# Nanobody changes at the interface with a GIY-YIG domain-containing protein

The target is a GIY-YIG domain-containing protein from the Parcubacteria group.

Target sequence: MAYLYILKTSKNTYYVGSTNDIEQRLSYHQSGKVKSTKDKLPVTLVFKEYYKTKAEAQLKEYKLKRWKSKRMLEGVIKQGPIVQNP

Starting nanobody, numbered sequentially along the chain: QVQLQESGGGLVQAGGSLRVSCAASGRTSGINIFAWFRQAPGKEREFLAAMLPGGRTLYGDSVRGRFTISRDYAKNSVDLQLDGLRPEDTAVYYCAADGVTYRRLGTGGMLYWGQGTQVTVSS

Here is the predicted structure of the unmutated complex.
């Protein structure tokens, strides 16, 4: 059981991550223990999506991080979890 | 559209090995993430392995050390070597694919899925 998540930072940037425990991971971010977000607190959870395994969440995290696009991430957040249809 | 074709499934005795292969066809430019899953009757689909750009790999915990994902550039396929097979490895094995540049995300984080190949392990 795992989540892909996106945080919005106080600097209006986004952080993409994955975790087995969303509540614990959010607490870790807010307490300033994550290097990439500690100088941009507070953070707000703006997207989460459930995955059966951590590796599956990591695949999606990998893809989103390679987009390197605020606009595209905002699109994901606005639509919620994406279900692909052929 | 992208079509994925699995091959290499079959019947094998416990302790044996098989290699399953996945070939992609159609509009494949931009496809650079591949994964293998399996599903046994009455069970949820299980992640096995993935290959990311640059040759990076991820493995599911239940198959780490027994299964190996690799790219065969000569055949333009992504293979899963299945070693030390046990009766509980009996399942349909599915190939899945995605690309880092596609904005769309599929079920389970993968955009395209194959039809599957049956692997049956007898005792």
């Amino acid at each position: 059981m795992a989540y892909l998540y996106i945080l919005k930072t106080s600097k209006n940037t986004y952080y993409v991550g994955s975790t087995n425990d969303i509540e614990q991971r959010l607490s870790y971010h807010q307490s300033g223990k994550v290097k990439s977000t500690k100088d941009k607190l507070p953070v707000t959870l703006v997207f989460k999506e459930y995955y059966k395994t951590k590796a599956e969440a990591q695949l999606k995290e990998y893809k989103l991080k390679r987009w390197k696009s605020k606009r595209m991430l905002e699109g994901v957040i606005k639509q919620g979890p994406i279900v692909q249809n052929p | 559209q992208v079509q994925l074709q699995e091959s290499g499934g079959g019947l094998v005795q416990a302790g044996g090995s098989l290699r399953v292969s996945c070939a992609a066809s159609g509009r494949t430019s931009g496809i650079n993430i591949f994964a293998w899953f399996r599903q046994a009757p009455g069970k949820e689909r299980e992640f096995l392995a993935a290959m990311l750009p640059g040759g990076r790999t991820l493995y599911g915990d239940s198959v780490r050390g027994r299964f190996t994902i690799s790219r065969d550039y000569a055949k333009n396929s992504v293979d899963l070597q299945l070693d030390g097979l046990r009766p509980e490895d009996t399942a349909v094995y599915y190939c899945a694919a995605d690309g880092v540049t596609y904005r769309r995300l599929g079920t389970g984080g993968m955009l395209y899925w194959g039809q599957g190949t049956q692997v049956t392990v007898s005792s």

All structures and binding effects described here are computed, and none is measured.

## CDR3 contacts with the target helices

The first candidate changes binder Leu105 to Ala. This CDR3 leucine rests against target Lys60, Lys63 and Ile82. The predicted verdict is reduced binding, so the starting design remains the parent, the design on which changes are made and against which they are judged. The variant cannot be placed reliably on the target, but a methyl group is probably too small to replace leucine's packing.

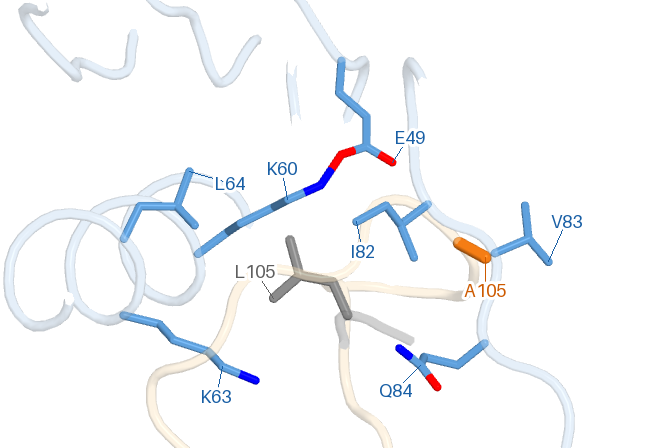
Leu105 to Ala, laid onto the parent's pose, with the old side chain gray, the new one orange and target residues, including Lys60, Lys63 and Ile82, blue. The close-ups each come from a single predicted structure, whose polar contacts are dashed; the description keeps to bonds found in a majority of the models.

Binder Gly99 to Leu is paired with Thr107 to Ser. Gly99 makes a backbone hydrogen bond to target Lys63, and Thr107 grazes target Val83. With both changes in the binder, predicted affinity rises, and this candidate becomes the parent. Leu99 only brushes Lys63, and Ser107 has no stable partner. Ile33 in CDR1 now meets target Leu59 and Lys63, while binder Phe37, Ala50 and Asp98 lose packing. These contacts do not clearly explain the gain, and neither change can be credited alone.

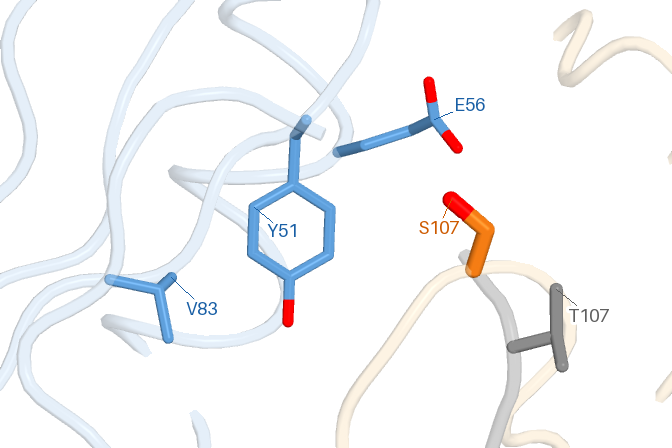
Thr107 to Ser, with target Tyr51, Glu56 and Val83.

Binder Met110 to Phe replaces a side chain that only just reaches target Leu59. The variant is predicted to bind more strongly and is carried forward. Phe110 packs against Leu59, and hydrogen bonds appear from the binder's Gly106 backbone to target Lys60 and from Ser107 to target Glu56. The rigid ring may cover the leucine better than flexible methionine does, steadying the neighbouring loop.

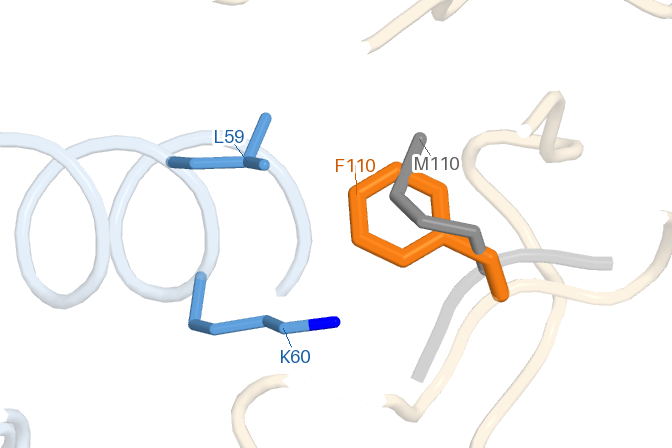
Met110 to Phe, with target Leu59 and Lys60.

Binder Leu105 to Val shortens a residue that now sits among target Phe47, Lys60, Leu64 and Val76. Versus the parent, it is predicted to bind far worse. Val105 merely skims target Trp67, and the adjacent Gly106 loses its backbone hydrogen bonds to target Glu49, Tyr51 and Lys60. Leucine's reach into this largely nonpolar patch probably anchors the loop.

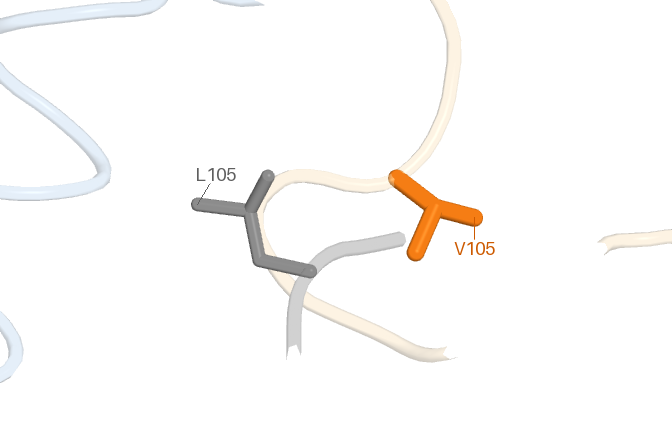
Leu105 to Val, with the parent laid onto the variant's pose and no target residue near enough to draw.

## The surface from target Ala55 to Trp67

Tyr59 to Leu in CDR2 accompanies Val100 to Asp in CDR3. Tyr59 lightly touches target Ala55, while Val100 lies against target Arg66 and makes a backbone hydrogen bond to Trp67. The computed verdict on the pair is greatly reduced binding. The new leucine still grazes Ala55, and Asp100 forms a salt bridge with Arg66. However, the bond to Trp67 disappears, as do binder Arg103's packing there and binder Tyr102's backbone bond to target Lys63. The charge pair may be poor compensation, although the two changes are not separated.

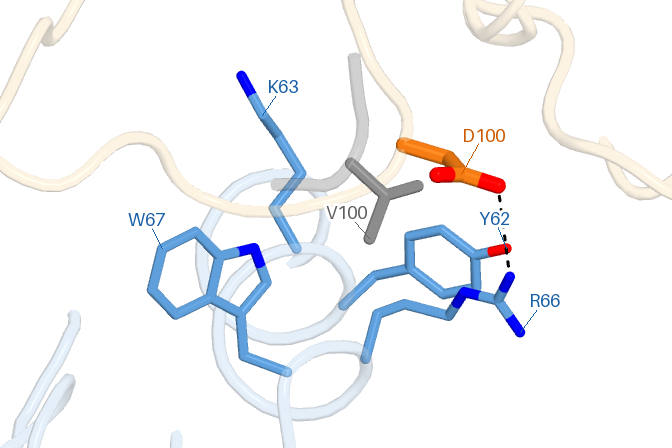
Val100 to Asp, with target Tyr62, Lys63, Arg66 and Trp67.

Binder Val100 to Phe puts an aromatic ring where valine meets target Arg66 and Trp67. When this change enters the binder, modelled affinity falls sharply. No dependable binding arrangement emerges, so contacts cannot supply a reason. The ring may simply be too large for the site.

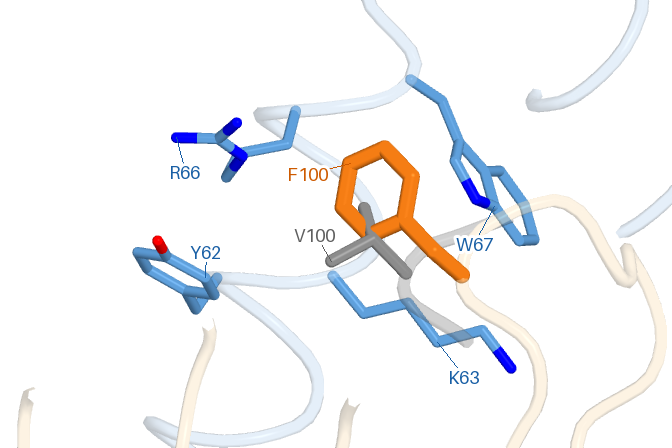
Val100 to Phe, with target Tyr62, Lys63, Arg66 and Trp67.

Binder Asp98 to Glu lengthens an acidic side chain that forms a salt bridge with target Lys63. The variant is expected to bind less strongly. Glu98 bridges to both target Lys60 and Lys63 and also packs against the latter, so the contacts do not explain the decline. One possibility is that ordering a longer, more flexible side chain costs more than the added charge pair returns.

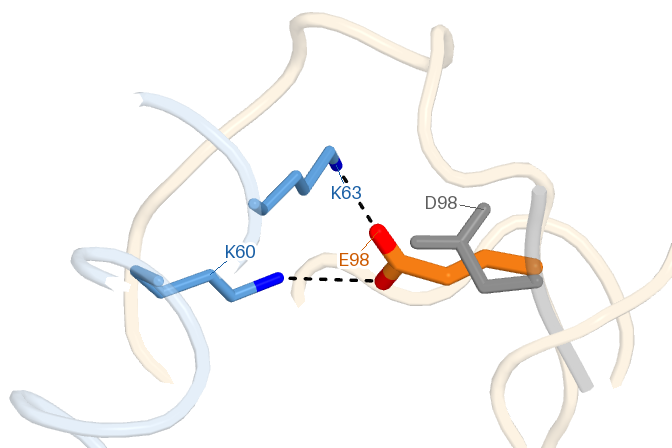
Asp98 to Glu, with target Lys60 and Lys63.

Binder Val100 to Tyr brings a hydroxyl-bearing ring to the contact with target Arg66 and Trp67. Against the parent, it is modelled as binding much worse. Tyr100 hardly reaches Arg66, and the nanobody shifts. Asn32 in CDR1 gains hydrogen bonds to target Tyr62 and Arg66, but binder Leu58 leaves target Ala55 and binder Tyr102 loses its backbone bond to target Lys63. Together with the phenylalanine result, this suggests little room for a ring at position 100.

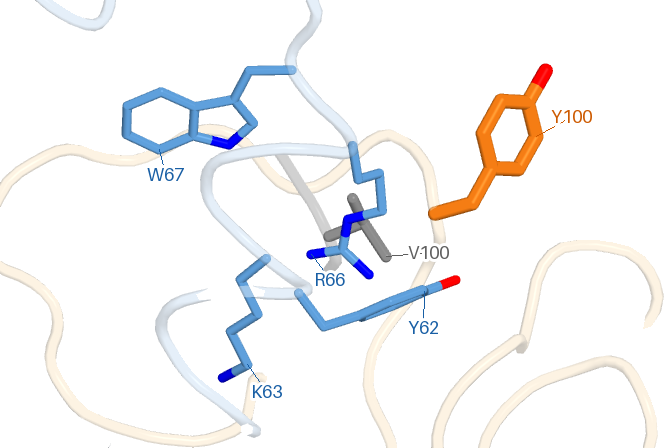
Val100 to Tyr, with target Tyr62, Lys63, Arg66 and Trp67.

## The middle of CDR3 and the CDR2 flank

Binder Leu105 to Val is combined with Gly106 to Lys. Leu105 contacts target Phe47, Lys60, Leu64 and Val76, and the Gly106 backbone bonds to target Glu49, Tyr51 and Lys60. The predicted verdict is a large reduction in binding. Val105 moves against target Trp67, Lys106 only brushes Lys60, and binder Tyr102, Ser107 and Gly109 lose hydrogen bonds. The loop appears to be unseated, but valine alone already causes a large drop, leaving lysine's share unknown.

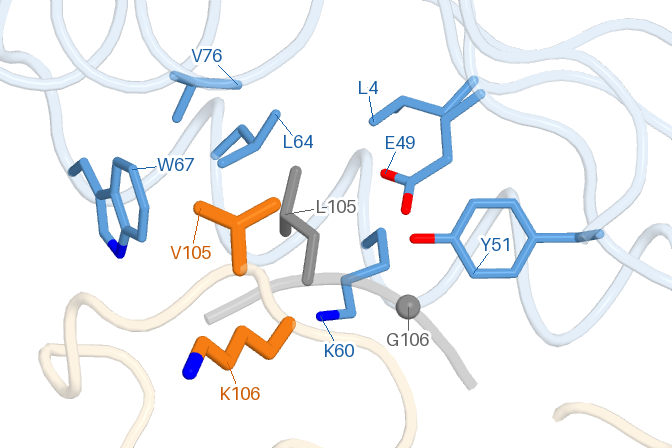
Leu105 to Val and Gly106 to Lys, with target residues including Glu49, Tyr51, Lys60 and Trp67.

Binder Thr101 to Ser removes a methyl group from a residue in marginal contact with target Trp67 and Met72. With serine in place, predicted affinity roughly holds, and the parent is kept. Ser101 makes the same faint contacts, suggesting that the methyl group contributes little.

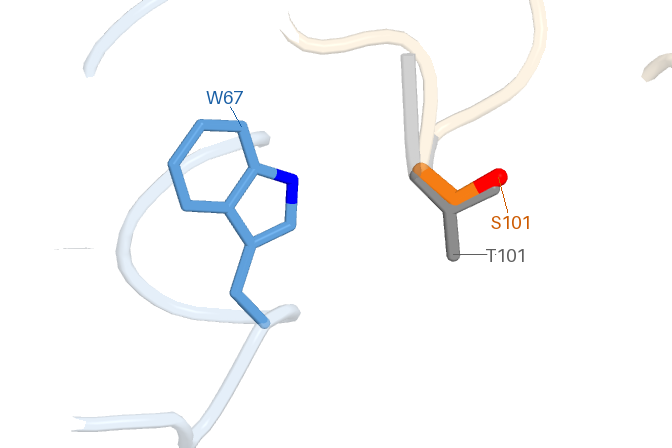
Thr101 to Ser, with target Trp67.

In CDR2, Leu58 to Asn substitutes a polar amide for a side chain nestled against target Ala55, Gln58 and Leu59. The variant is predicted to bind far less strongly. Its position on the target is too uncertain for contacts to be assigned. Asparagine resembles leucine in shape, so the loss of nonpolar surface against the helix is a plausible cause.

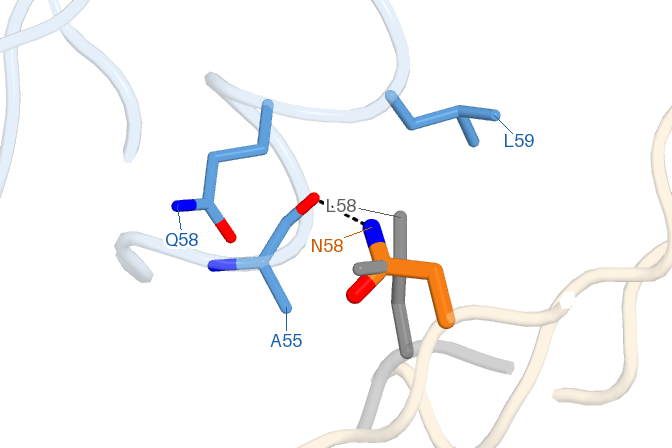
Leu58 to Asn, with target Ala55, Gln58 and Leu59.

In CDR3, Arg104 to Lys comes with Leu105 to Val. Arg104 skims target Lys60 and Lys63, while Leu105 fills the target patch of Phe47, Lys60, Leu64 and Val76. Versus the parent, the pair is computed to bind far worse. Lys104 gains a backbone bond to Lys60, but Val105 retains only Val76, and binder Ser107 and Gly109 lose their hydrogen bonds. The valine is probably sufficient to account for the drop.

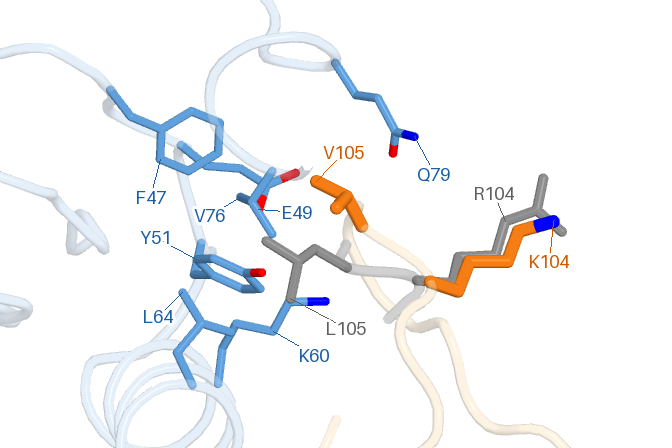
Arg104 to Lys and Leu105 to Val, with target residues including Phe47, Lys60, Leu64 and Val76.

Binder Thr101 to Tyr enlarges the residue that lightly touches target Trp67 and Met72. The modelled verdict is essentially unchanged binding, and threonine stays. Tyr101 lies against Trp67 without evident benefit. Since both a smaller and a larger residue are tolerated, this position is probably peripheral.

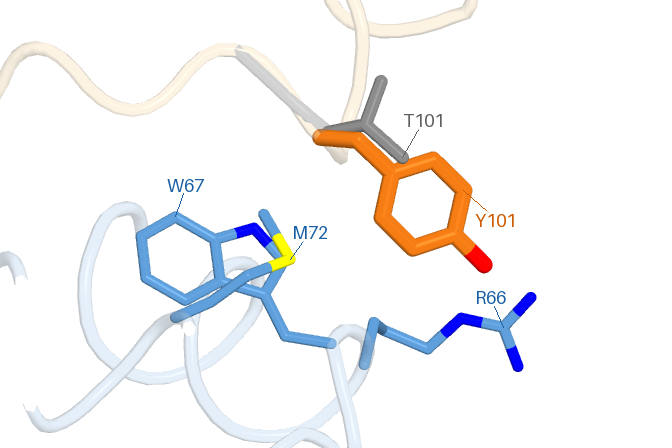
Thr101 to Tyr, with target Arg66, Trp67 and Met72.

## CDR3 between the target's strands and helices

Binder Arg104 to Trp replaces a charged residue in slight contact with target Lys60 and Lys63. When tryptophan is introduced, computed affinity falls. Trp104 packs against target Leu4, Lys60, Leu64 and Val76. Meanwhile, binder Leu105 leaves target Phe47, Gly106 loses its bond to target Glu49, and Leu52 in CDR2 parts from target Leu59. The indole may compete for the patch that Leu105 already occupies, disturbing the wider fit.

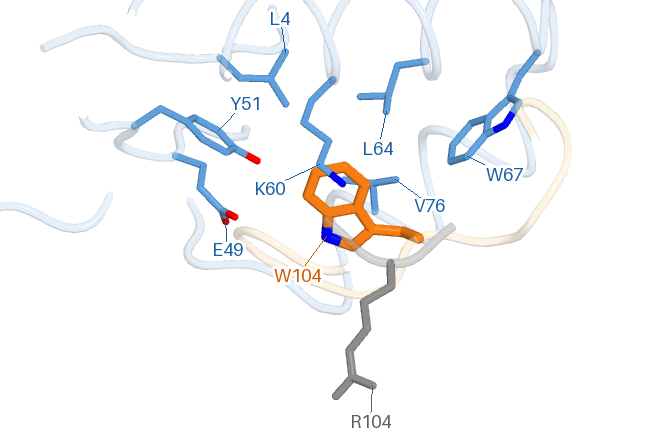
Arg104 to Trp, with target residues including Leu4, Lys60, Leu64 and Val76.

Binder Gly106 to Glu is paired with Ser107 to Arg. The glycine backbone bonds to target Glu49, Tyr51 and Lys60, and the serine to target Glu56. This variant is expected to bind much less strongly. Glu106 scarcely meets Lys60, while Arg107 instead hydrogen-bonds to target Gln79 and the Gly80 backbone and packs against Gln79 and Ile82. These new partners apparently cannot replace the original network, although either change could be responsible.

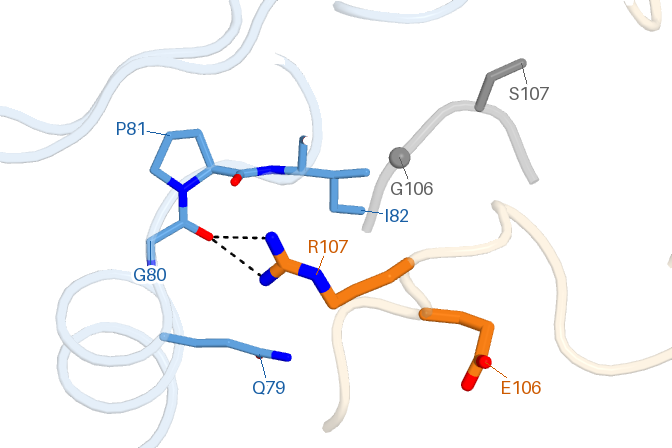
Gly106 to Glu and Ser107 to Arg, with the parent laid onto the variant's pose beside target Gln79, Gly80, Pro81 and Ile82.

Binder Val100 to Ile accompanies Gly106 to Arg. Valine contacts target Arg66 and Trp67, and glycine bonds to target Glu49, Tyr51 and Lys60. Relative to the parent, the pair is predicted to bind worse. Ile100 keeps valine's contacts and adds target Tyr62, whereas Arg106 only grazes Glu49 and Tyr51. The missing backbone bonds at position 106 are the likelier cause, but isoleucine is not tested alone.

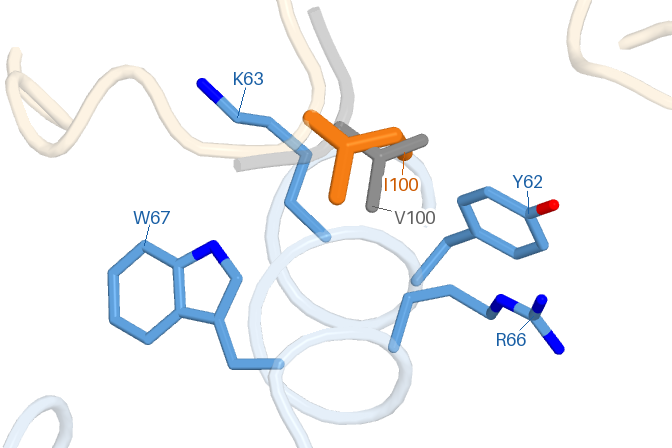
Val100 to Ile, with target Tyr62, Lys63, Arg66 and Trp67.

Binder Tyr102 to Ser removes the ring from a residue that holds target Lys63 through a backbone hydrogen bond. The predicted verdict is improved binding, and this candidate becomes the parent. Ser102 keeps that bond and adds one from its side chain to Lys63. Binder Arg104 gains backbone bonds to target Lys60 and Lys63, although Leu105 loses packing with target Phe47 and Leu64. A hydroxyl close to the backbone probably lets the loop settle around these lysines.

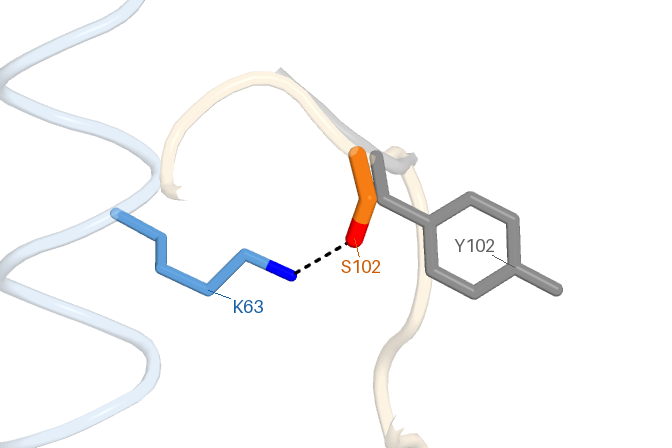
Tyr102 to Ser, with target Lys63.

Binder Gly106 to Val adds a branched side chain where the backbone bonds to target Glu49, Tyr51 and Lys60. With this change in the binder, predicted affinity falls steeply. Val106 retains only glancing contact with Glu49 and Lys60. Binder Ser102 loses its side-chain bond to target Lys63, and binder Ile33 and Arg103 lose packing. Every replacement tried at position 106 removes its hydrogen bonds, suggesting that the close approach needs glycine's small size or backbone freedom.

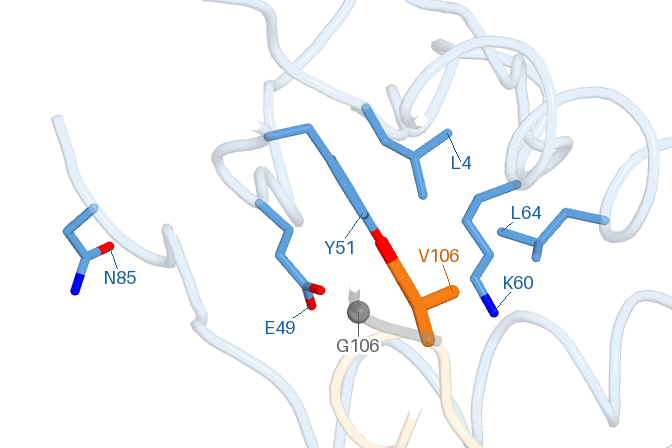
Gly106 to Val, with target residues including Glu49, Tyr51 and Lys60.

Binder Asp98 to Tyr comes with Leu105 to Met. Asp98 forms a salt bridge with target Lys63, and Leu105 rests on target Lys60 and Val76. The variant is modelled as binding far less strongly. Tyr98 packs against target Leu59, Lys60 and Lys63, and Met105 against target Phe47, Leu64 and Val76. However, Lys63 loses both the salt bridge and the side-chain bond from binder Ser102. Extra packing may not repay the loss of these polar partners, though neither change is isolated.

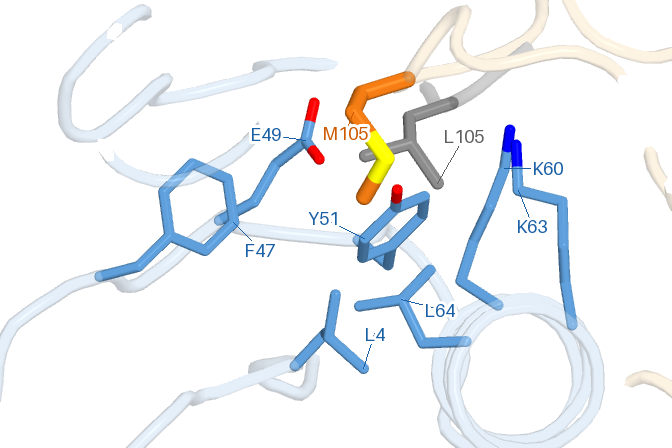
Leu105 to Met, with target residues including Phe47, Lys60, Lys63 and Leu64.

## The whole interface

The best design carries Gly99 to Leu, Tyr102 to Ser, Thr107 to Ser and Met110 to Phe, all in CDR3. It is predicted to bind far better than the starting nanobody, and its interface is modelled with confidence.

Final sequence: QVQLQESGGGLVQAGGSLRVSCAASGRTSGINIFAWFRQAPGKEREFLAAMLPGGRTLYGDSVRGRFTISRDYAKNSVDLQLDGLRPEDTAVYYCAADLVTSRRLGSGGFLYWGQGTQVTVSS

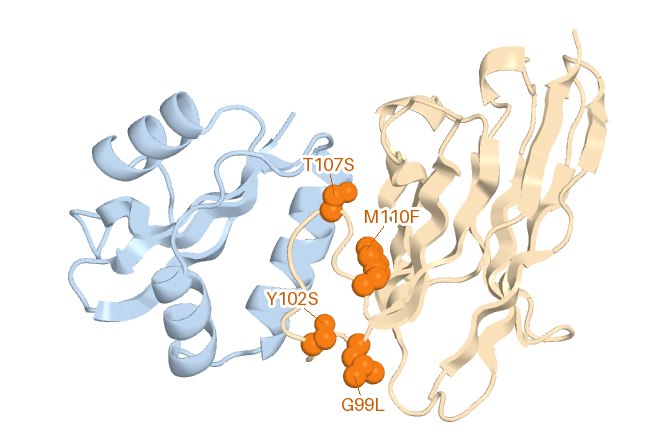
The final complex, with the target pale blue, the binder pale orange and side chains that differ from the start shown as orange spheres.

The predictions favor a binder that surrounds target Lys60 and Lys63 with short polar side chains and backbone partners. Binder Asp98 and Ser102 engage Lys63, the Arg104 backbone meets both lysines, and the Gly109 backbone meets Lys60. Glycine at position 106 links the loop to target Glu49, Tyr51 and Lys60, with Ser107 bonding to target Glu56.

Around this network, they favor nonpolar side chains of the right size. Binder Leu105 reaches target Lys60 and Val76, compact Val100 lies against target Arg66, and Leu58 and the aromatic Phe110 cover target Leu59. Binder Ile33, Glu44, Phe47, Leu52, Pro53 and Arg103 also make contacts, but their preferences are untested. Position 101 accepts serine or tyrosine without predicted gain.

The predictions argue against shortening binder Leu105, adding a side chain at 106, placing a ring at 100 or tryptophan at 104, lengthening Asp98, or making Leu58 polar. Added packing or a new salt bridge generally brings no predicted benefit when it comes at the expense of the CDR3 hydrogen-bond network.